Engineer: The target is the DUF4030 domain-containing protein from Bacillaceae: MNPDQDQCKKCGAILENFLITKSWKRINCTIQTYKPLSFIISTSILSSDPTAKALGTEIESMIVEFLKSEEISPILDNEPYEIIVNSKDNKKIN

The starting minibinder is: GKLKIRKKKGEVIFESEKLEAKVKEDKKGRITVNFNIDEPTKEILEAFMKAFRNFIKEFLQKKNFEEIVKVVEKFMKEMSEIIEELKQ

Co-folded model of the target and the binder:
């Protein structure tokens, strides 16, 4: 089985479970090209939610695994990047 | 589905059912790509993540606004087709 396809299914299942339990209606993702390369994920969870940090950590882990994959890692060639996962109230939860 | 493309000063907007993308270039040459997915199903989200892998690969190899806009357009056309197929 292709490891990259398994990561896509895993990400989908995790985000769907969160959407069902939290009534999350929208996913927003922003990518910026330098200073540094940035992946910014905006969620609909409040920072006061006790599961917010776990969600932020899980989303960050999924992105890191993708960026470290054999397909992507050589293209990045150790370019610095940041991953920011934000709550609905605009606080970093990762 | 129906992919709509709108152009403003320094910005290109792609709209389809459930999915929107915006590509902007600022005065310093920083390019921002913003995706918004509205109420995705599990199937749409999985398809997005699969197609997004190829998008990121191409995106990371491009350096200017016009090339990145073409990569985003290719991605949005692919997603529009997948979303339409999932409705059947």
């Amino acid at each position: 089985m292709n490891p990259d396809q398994d990561q896509c299914k895993k990400c989908g299942a995790i985000l769907e479970n969160f959407l069902i339990t939290k009534s999350w209606k929208r996913i927003n993702c922003t990518i910026q090209t330098y200073k540094p390369l940035s992946f910014i994920i905006s969620t609909s969870i409040l920072s006061s939610d006790p599961t917010a940090k776990a969600l932020g950590t899980e989303i960050e882990s999924m992105i890191v695994e993708f960026l470290k994959s054999e397909e992507i890692s050589p293209i990045l060639d150790n370019e610095p990047y940041e991953i920011i996962v934000n709550s609905k109230d605009n606080k970093k939860i990762n | 589905g129906k992919l709509k493309i709108r152009k403003k000063k320094g910005e290109v907007i792609f709209e389809s059912e459930k999915l929107e993308a915006k590509v902007k270039e600022d005065k310093k040459g920083r390019i921002t790509v913003n995706f918004n997915i509205d109420e995705p199903t599990k199937e749409i989200l999985e398809a997005f993540m699969k197609a997004f892998r190829n998008f990121i690969k191409e995106f990371l190899q491009k350096k200017n606004f016009e090339e990145i806009v073409k990569v985003v357009e290719k991605f949005m056309k692919e997603m529009s087709e997948i979303i339409e197929e999932l409705k059947q």

Analyst: Every structure and outcome here is computed, so all we say about binding is prediction, not measurement.

Engineer: The first mutant is Ile31→Val/Glu39→Ala/Met49→His/Ile56→Lys. In the binder, strand residue Ile31 meets target Thr33, and loop residue Glu39 meets target Lys25. From the first helix, Met49 touches target Cys8 and Cys11, and Ile56 target Phe66.

Analyst: It is computed to be strongly unfavorable, with no reliable docking. Polar groups on the helix's hydrophobic face are a plausible cause, though no edit is isolated.

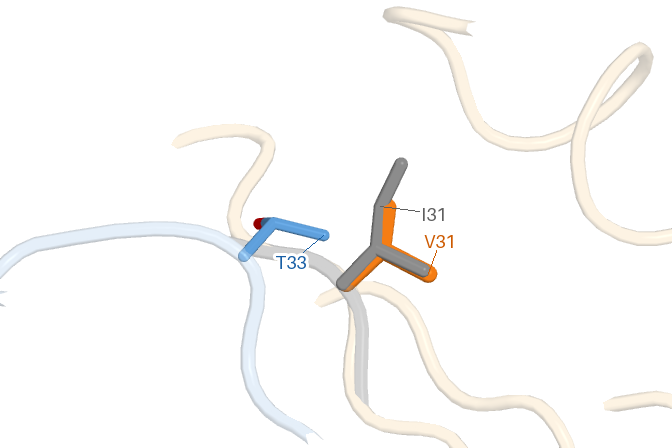
Ile31→Val by target Thr33, overlaid on the parent's pose, with the old side chain gray, the new orange and the target blue. Throughout, dashed lines are the polar contacts of just the one model drawn; some don't hold up in repeat predictions, and the text doesn't count them.

Engineer: What about Phe35→Glu/Glu39→Lys? The binder's backbone at these positions bonds to target Asn28, Cys29 and Lys25.

Analyst: This comes out far behind in the prediction, again without a trustworthy pose. Glu35 may bury a charge, and Lys39 could repel target Lys25.

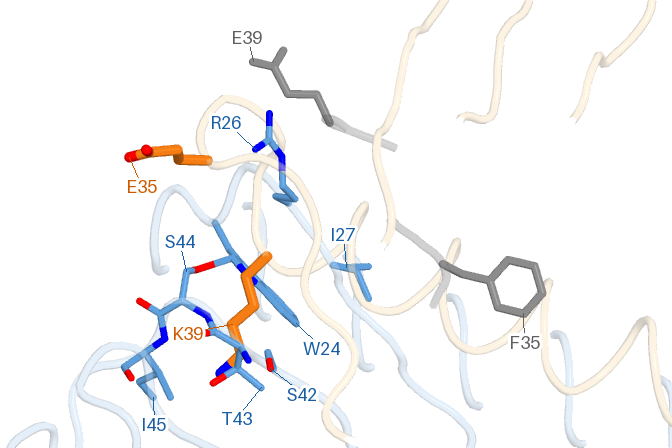
Phe35→Glu/Glu39→Lys overlaid on the parent's pose, near target Trp24, Arg26 and Ile27.

Engineer: Next is Ile31→Ala/Val33→Thr/Phe35→Lys/Lys42→Arg. The strand positions pair with target Thr33, Ile31 and Cys29, while helical Lys42 touches target Glu16.

Analyst: The computed effect is heavily unfavorable, and the placement is uncertain. Alternating strand residues face the same way, so these edits probably strip one face of its hydrophobic character.

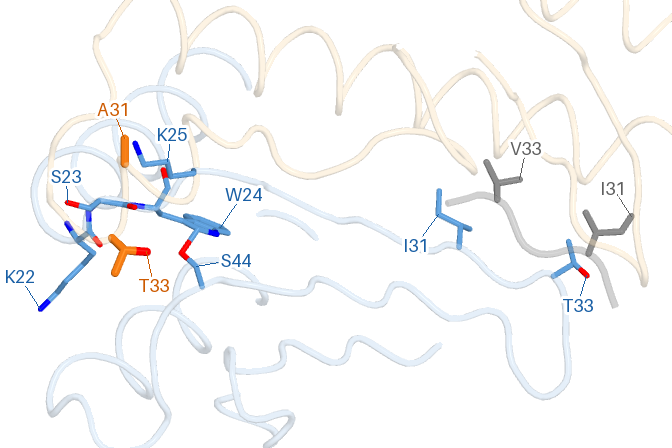
Ile31→Ala/Val33→Thr overlaid on the parent's pose, with target Ile31 and Thr33.

Engineer: And Arg30→Tyr/Lys42→Val/Arg53→Asn/Leu60→Ala? On the target, Arg30 contacts Gln32 and Tyr34, Lys42 Glu16, Arg53 Asp4 and Phe66, and Leu60 Leu37, Ile75 and Leu76.

Analyst: It lands far behind in the prediction. Tyr30 and Val42 keep target Tyr34 and Glu16, and Asn53 hydrogen-bonds to target Glu71, but Ala60 only grazes target Ile75. Lost hydrophobic packing at 53 and 60 may be the cost.

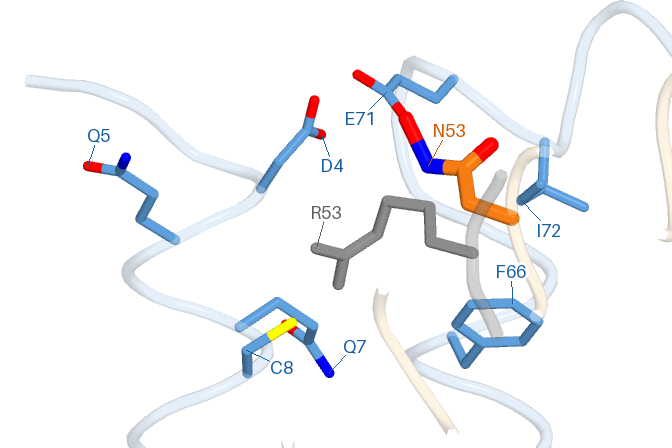
Arg53→Asn near target Asp4, Phe66 and Glu71.

Engineer: Take Arg30→Thr/Ile37→Phe. Arg30 lies against target Gln32 and Tyr34, bonding to the latter's backbone, and Ile37 pairs with target Ile27.

Analyst: That is computed to be unfavorable. Phe37 adds packing against target Ile27, but Thr30 hardly reaches its neighbors, perhaps being too short for this spot.

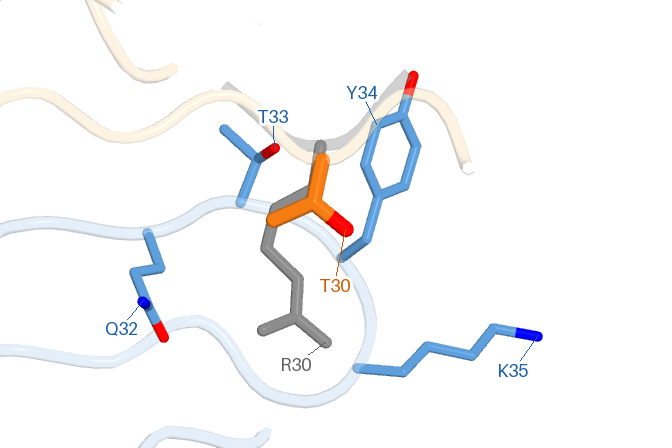
Arg30→Thr beside target Gln32, Thr33 and Tyr34.

Engineer: How does Ile31→Leu/Glu46→Lys/Met49→Glu/Ile68→Ala fare? Ile31 and Met49 sit as before, Glu46 skims target Cys8, Lys9 and Gly12, and Ile68, in the second helix, skims target Thr33.

Analyst: The prediction is about level with the parent. Leu31 preserves the strand contacts, Lys46 and Glu49 only brush the target, and Ala68 loses touch. The contacts don't explain why losing Met49's packing is tolerated.

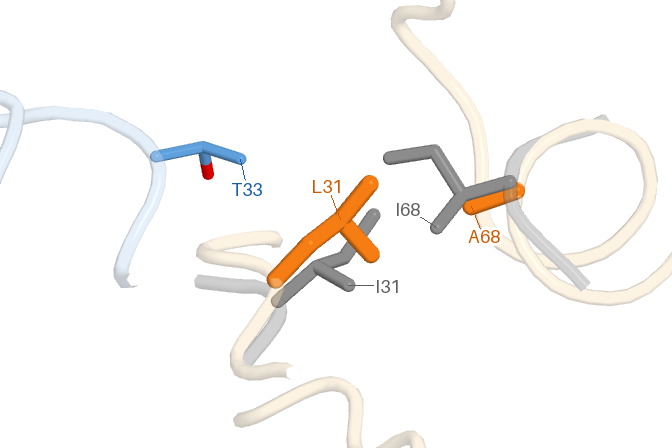
Ile31→Leu/Ile68→Ala near target Thr33.

Engineer: What of Thr32→Ile alone? Thr32 rests on target Gln32.

Analyst: It is computed to be neutral. Ile32 rests there too, suggesting that either branched, strand-friendly side chain serves.

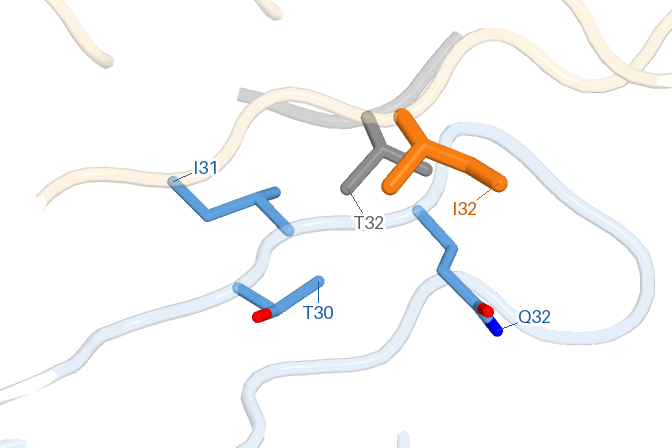
Thr32→Ile opposite target Thr30, Ile31 and Gln32.

Engineer: Now Phe35→Val/Gln61→Met. Phe35 makes backbone bonds to target Asn28 and Cys29, and Gln61, on the first helix, touches target Ile75.

Analyst: This comes out ahead in the prediction and becomes the parent. Val35 still pairs with target Cys29, and Met61 keeps target Ile75. Binder Phe52 shifts onto target Cys29, and binder Ile56 gains target Phe39. Valine may let the helix settle closer, or methionine may better suit a nonpolar neighbor.

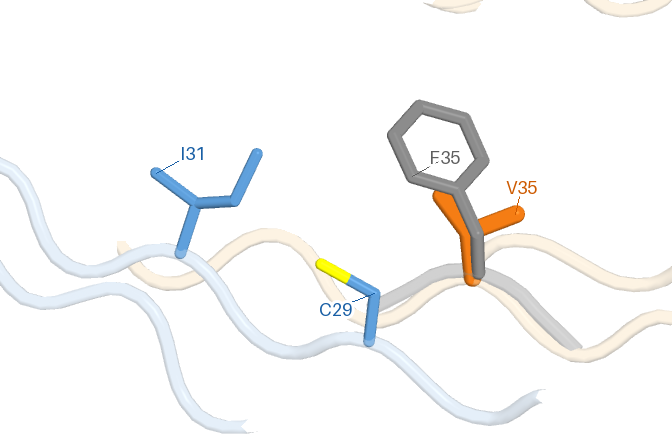
Phe35→Val beside target Cys29 and Ile31.

Engineer: From there, consider Thr32→Tyr/Asn34→Gly/Val35→Trp/Asn36→Glu. Along the target strand, these meet Gln32, Asn28 and Thr30, Cys29, and Arg26 and Asn28, respectively.

Analyst: It is computed to be very unfavorable, although Trp35 packs against target Cys29 and Ile31, and Glu36 forms a salt bridge with target Arg26. Gly34 forfeits asparagine's hydrogen bonds and probably loosens the strand, while tryptophan may crowd it.

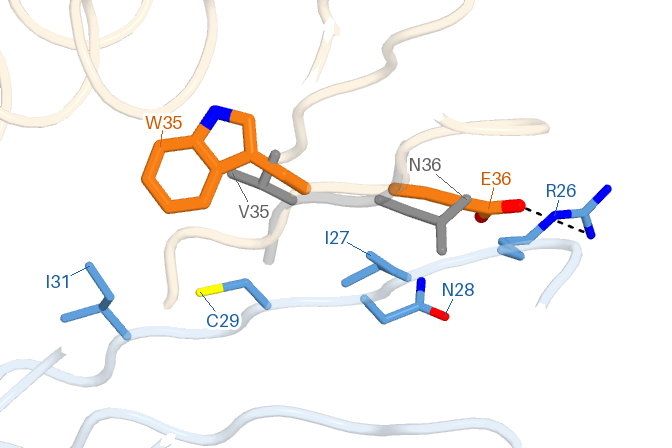
Val35→Trp/Asn36→Glu along target Arg26, Asn28, Cys29 and Ile31.

Engineer: What about Val33→Thr/Lys57→Arg? Val33 pairs with target Ile31. Helical Lys57 forms a salt bridge with target Glu71 and touches target Ile72 and Ile75.

Analyst: The pair falls behind in the prediction. Backbone pairing and the salt bridge survive, but Arg57 lets go of target Ile75, and binder Ile56 of target Phe39. Threonine's hydroxyl may fit poorly on the strand's hydrophobic face.

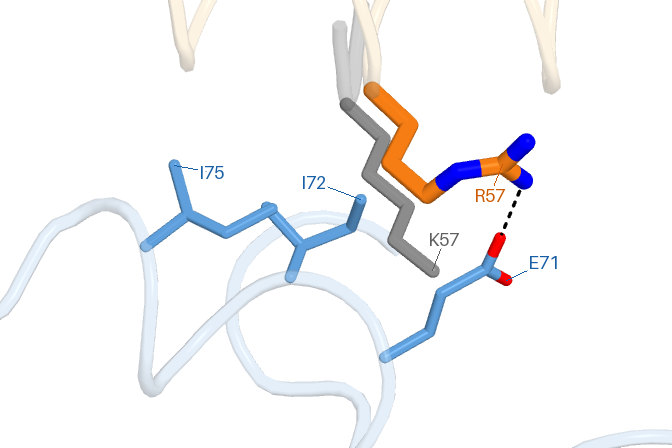
Lys57→Arg near target Glu71, Ile72 and Ile75.

Engineer: Next, Ile31→Val/Lys42→His/Ile56→Met/Leu60→Phe. On the target, Ile31 touches Thr33, Lys42 Glu16, Ile56 Ile31, Phe39 and Phe66, and Leu60 Leu37 and Leu76.

Analyst: The prediction puts it far behind. Val31 loses its side-chain packing and His42 the salt bridge to target Glu16. Met56 keeps its partners, and Phe60 adds target Phe39, Leu67 and Ile72, so wider contact alone isn't enough. The ring may be too bulky.

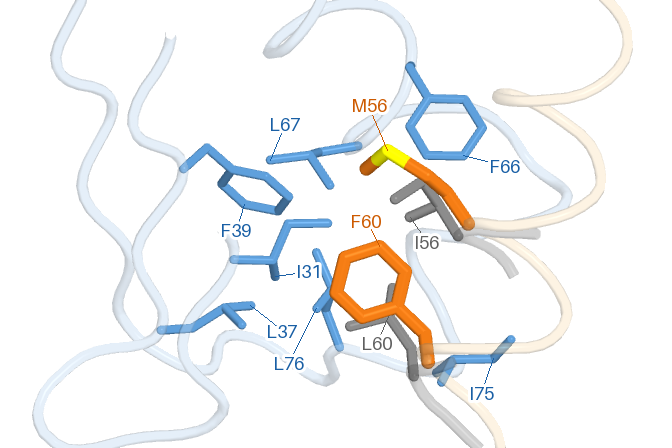
Leu60→Phe/Ile56→Met among target Leu37, Phe39, Phe66 and Leu76.

Engineer: And Arg53→Phe by itself? This helical arginine forms a salt bridge with target Asp4 and lies against target Gln7 and Phe66.

Analyst: It is computed to be favorable and is carried forward. Phe53 nestles among target Cys8, Met62, Ile63 and Phe66. Filling that hydrophobic pocket apparently outweighs the lost salt bridge.

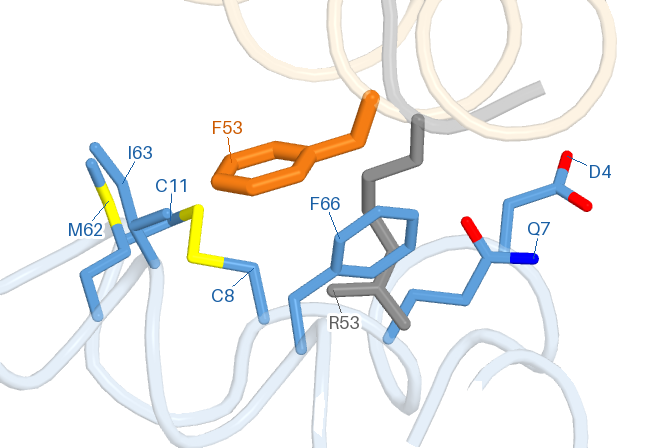
Arg53→Phe with target Asp4, Cys8, Met62, Ile63 and Phe66.

Engineer: On that parent, take Phe48→Tyr/Lys57→Arg. Helical Phe48 touches target Cys29, and Lys57 target Glu71 and Ile72.

Analyst: The computed result is essentially unchanged. Tyr48 eases off target Cys29, while Arg57 keeps lysine's contacts. That makes Val33→Thr the likelier culprit in the earlier pair, though the parent differs.

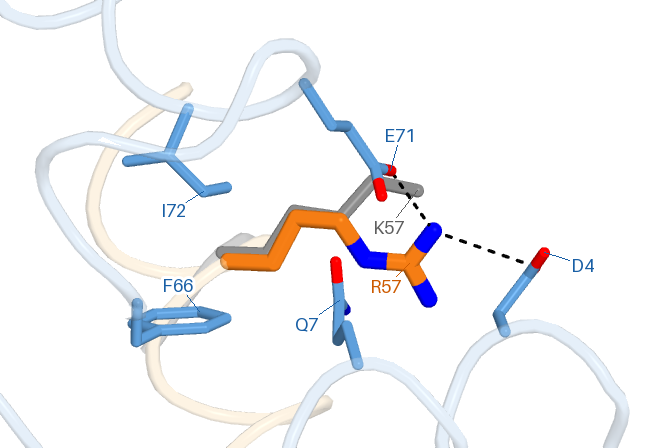
Lys57→Arg beside target Phe66, Glu71 and Ile72.

Engineer: What about Glu46→Asp/Phe53→Tyr? Glu46 now touches target Leu15, and Phe53 occupies its pocket.

Analyst: This is computed to be unfavorable. The shorter Asp46 has no stable contact. Tyr53 hydrogen-bonds to target Asp4 but leaves target Cys8, Met62 and Ile63, possibly drawn out by its hydroxyl.

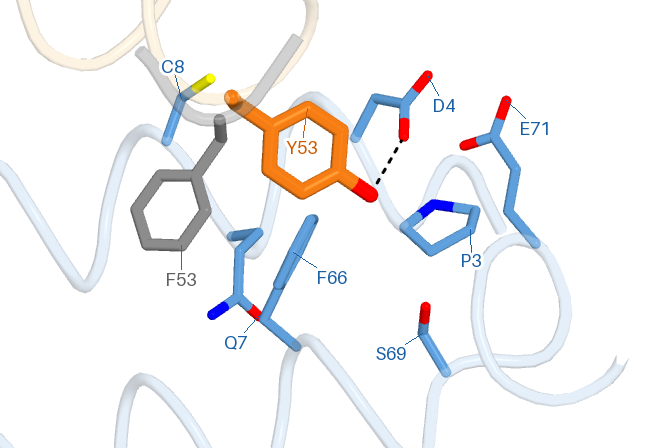
Phe53→Tyr near target Asp4, Gln7 and Phe66.

Engineer: And Phe53→Tyr alone, from that same pocket?

Analyst: It also comes out behind in the prediction, so the added hydroxyl is enough to do harm. Tyr53 touches only target Gln7 and Phe66, which suggests the pocket cannot satisfy a buried polar group.

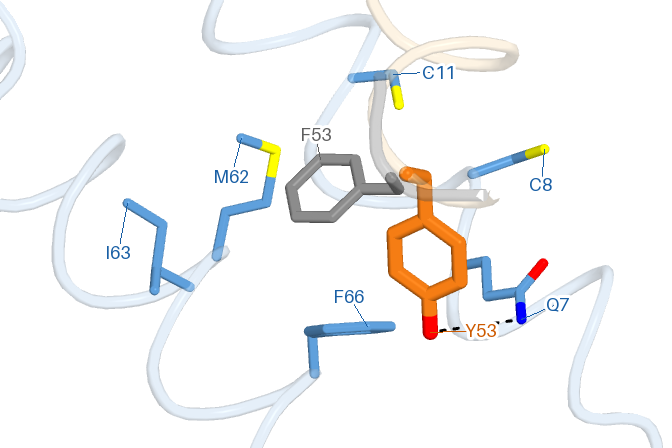
Phe53→Tyr with target Gln7, Met62, Ile63 and Phe66.

Engineer: Now Met49→Ile/Phe52→Leu, both on the first helix. Met49 touches target Cys11, Ile14 and Met62, and Phe52 target Cys29 and Ile31.

Analyst: The prediction barely moves. Ile49 packs against target Cys11, Leu15 and Phe18, and Leu52 retains target Cys29. This patch seems to accept different hydrophobic shapes.

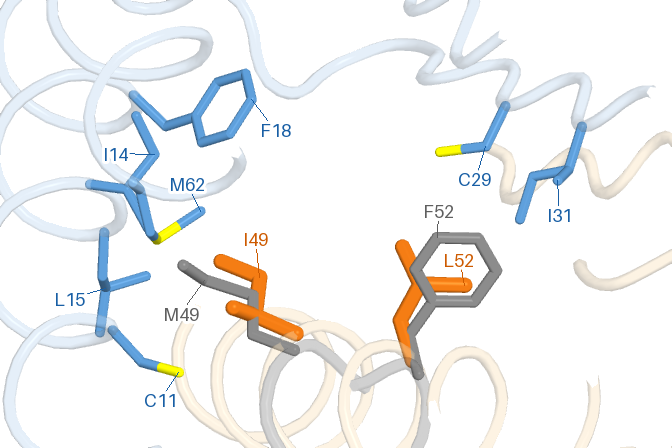
Met49→Ile/Phe52→Leu near target Cys11, Leu15, Phe18 and Cys29.

Engineer: Consider Gly29→Val/Asn36→Asp/Phe53→Ile/Ile56→Met. Gly29, starting the strand, brushes target Thr33 and Tyr34, and Asn36 hydrogen-bonds to target Asn28. Phe53 and Ile56 flank target Phe66.

Analyst: It is computed to be severely unfavorable, with no dependable pose. Valine may strain a bend that needs glycine, or isoleucine may underfill the pocket, but the edits can't be separated.

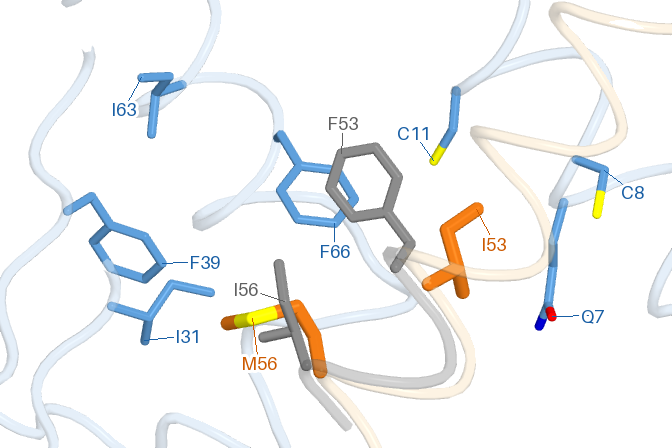
Phe53→Ile/Ile56→Met with target Cys8, Phe39, Ile63 and Phe66.

Engineer: What about Arg30→Tyr/Asn36→Thr/Lys42→Pro/Ile56→Leu? On the target, Arg30 contacts Gln32 and Tyr34, Asn36 Arg26 and Asn28, Lys42 Leu15, Glu16 and Leu19, and Ile56 Ile31, Phe39 and Phe66.

Analyst: This mutant comes out ahead in the prediction and becomes the parent. Tyr30 lies against target Tyr34 and Pro42 against target Leu19, while Thr36 and Leu56 keep their predecessors' partners. With little new contact, the gain may come from shape: threonine suits strands, proline helix starts, and leucine helices. No single edit can take the credit.

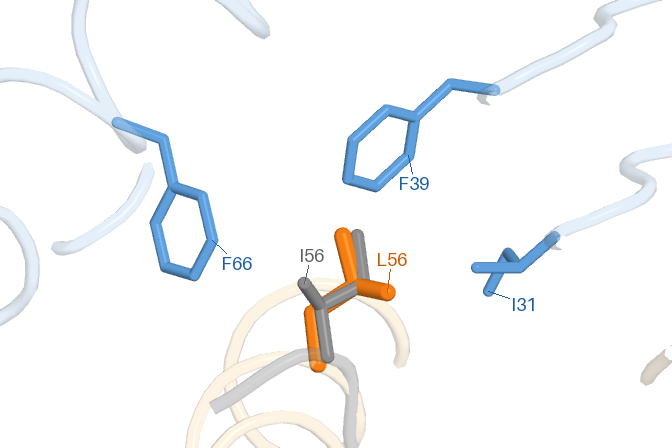
Ile56→Leu against target Ile31, Phe39 and Phe66.

Engineer: And Glu46→Leu/Lys87→Gln? Glu46 touches target Leu15, while Lys87, on the second helix, has no lasting target contact.

Analyst: The pair is computed to be neutral. Leu46 adds target Cys11 and Gln87 stays clear, so extra hydrophobic contact here seems to offer little.

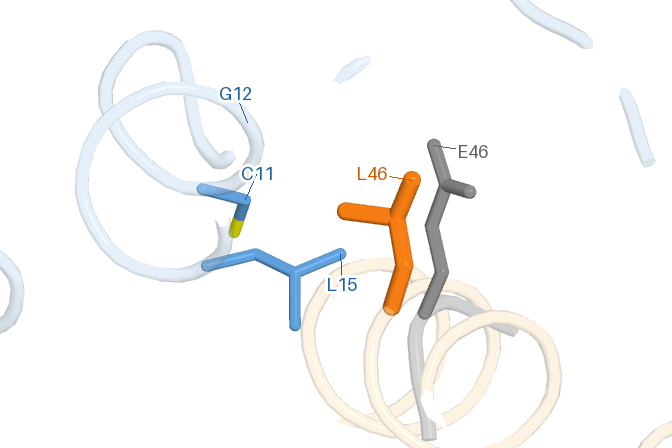
Glu46→Leu near target Cys11, Gly12 and Leu15.

Engineer: Which design is best overall, and what does this target want?

Analyst: The best carries Arg30→Tyr/Phe35→Val/Asn36→Thr/Lys42→Pro/Arg53→Phe/Ile56→Leu/Gln61→Met. It comes out far ahead of the start in the prediction, with a confidently modelled interface: GKLKIRKKKGEVIFESEKLEAKVKEDKKGYITVNVTIDEPTPEILEAFMKAFFNFLKEFLMKKNFEEIVKVVEKFMKEMSEIIEELKQ

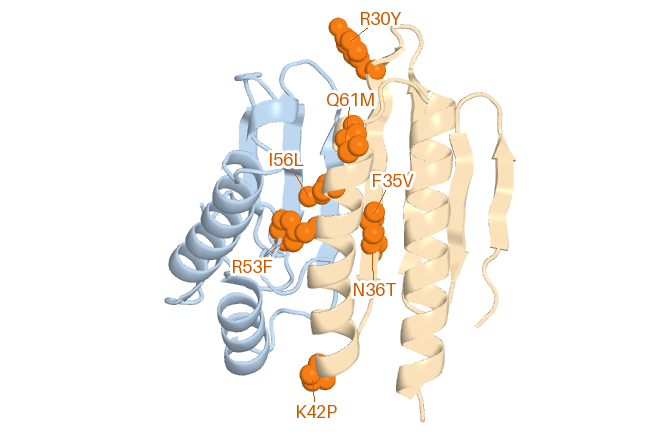
The final complex, target pale blue and binder pale orange, with side chains changed from the start as orange spheres.

The predictions favor a binder whose residues 31 to 39 pair, backbone to backbone, with the target from Thr33 to Lys25. That strand does well with aliphatic side chains at 31, 33, 35 and 37. Between them, binder Asn34 and Thr36 hydrogen-bond to target Asn28, and binder Asp38 pairs with target Arg26.

The binder's first helix supplies the hydrophobic face. The clearest preference is phenylalanine at 53, against target Cys8, Met62, Ile63 and Phe66. Leucines at 56 and 60 support it, with lysine or arginine at 57 facing target Glu71. Binder positions 32, 46 and 49 look more forgiving.

The predictions argue against tyrosine at 53. Less certainly, since these edits came in groups, they disfavor charge or great bulk at 35, threonine at 33, glycine at 34, lysine or methionine at 56, and a much smaller or larger residue at 60.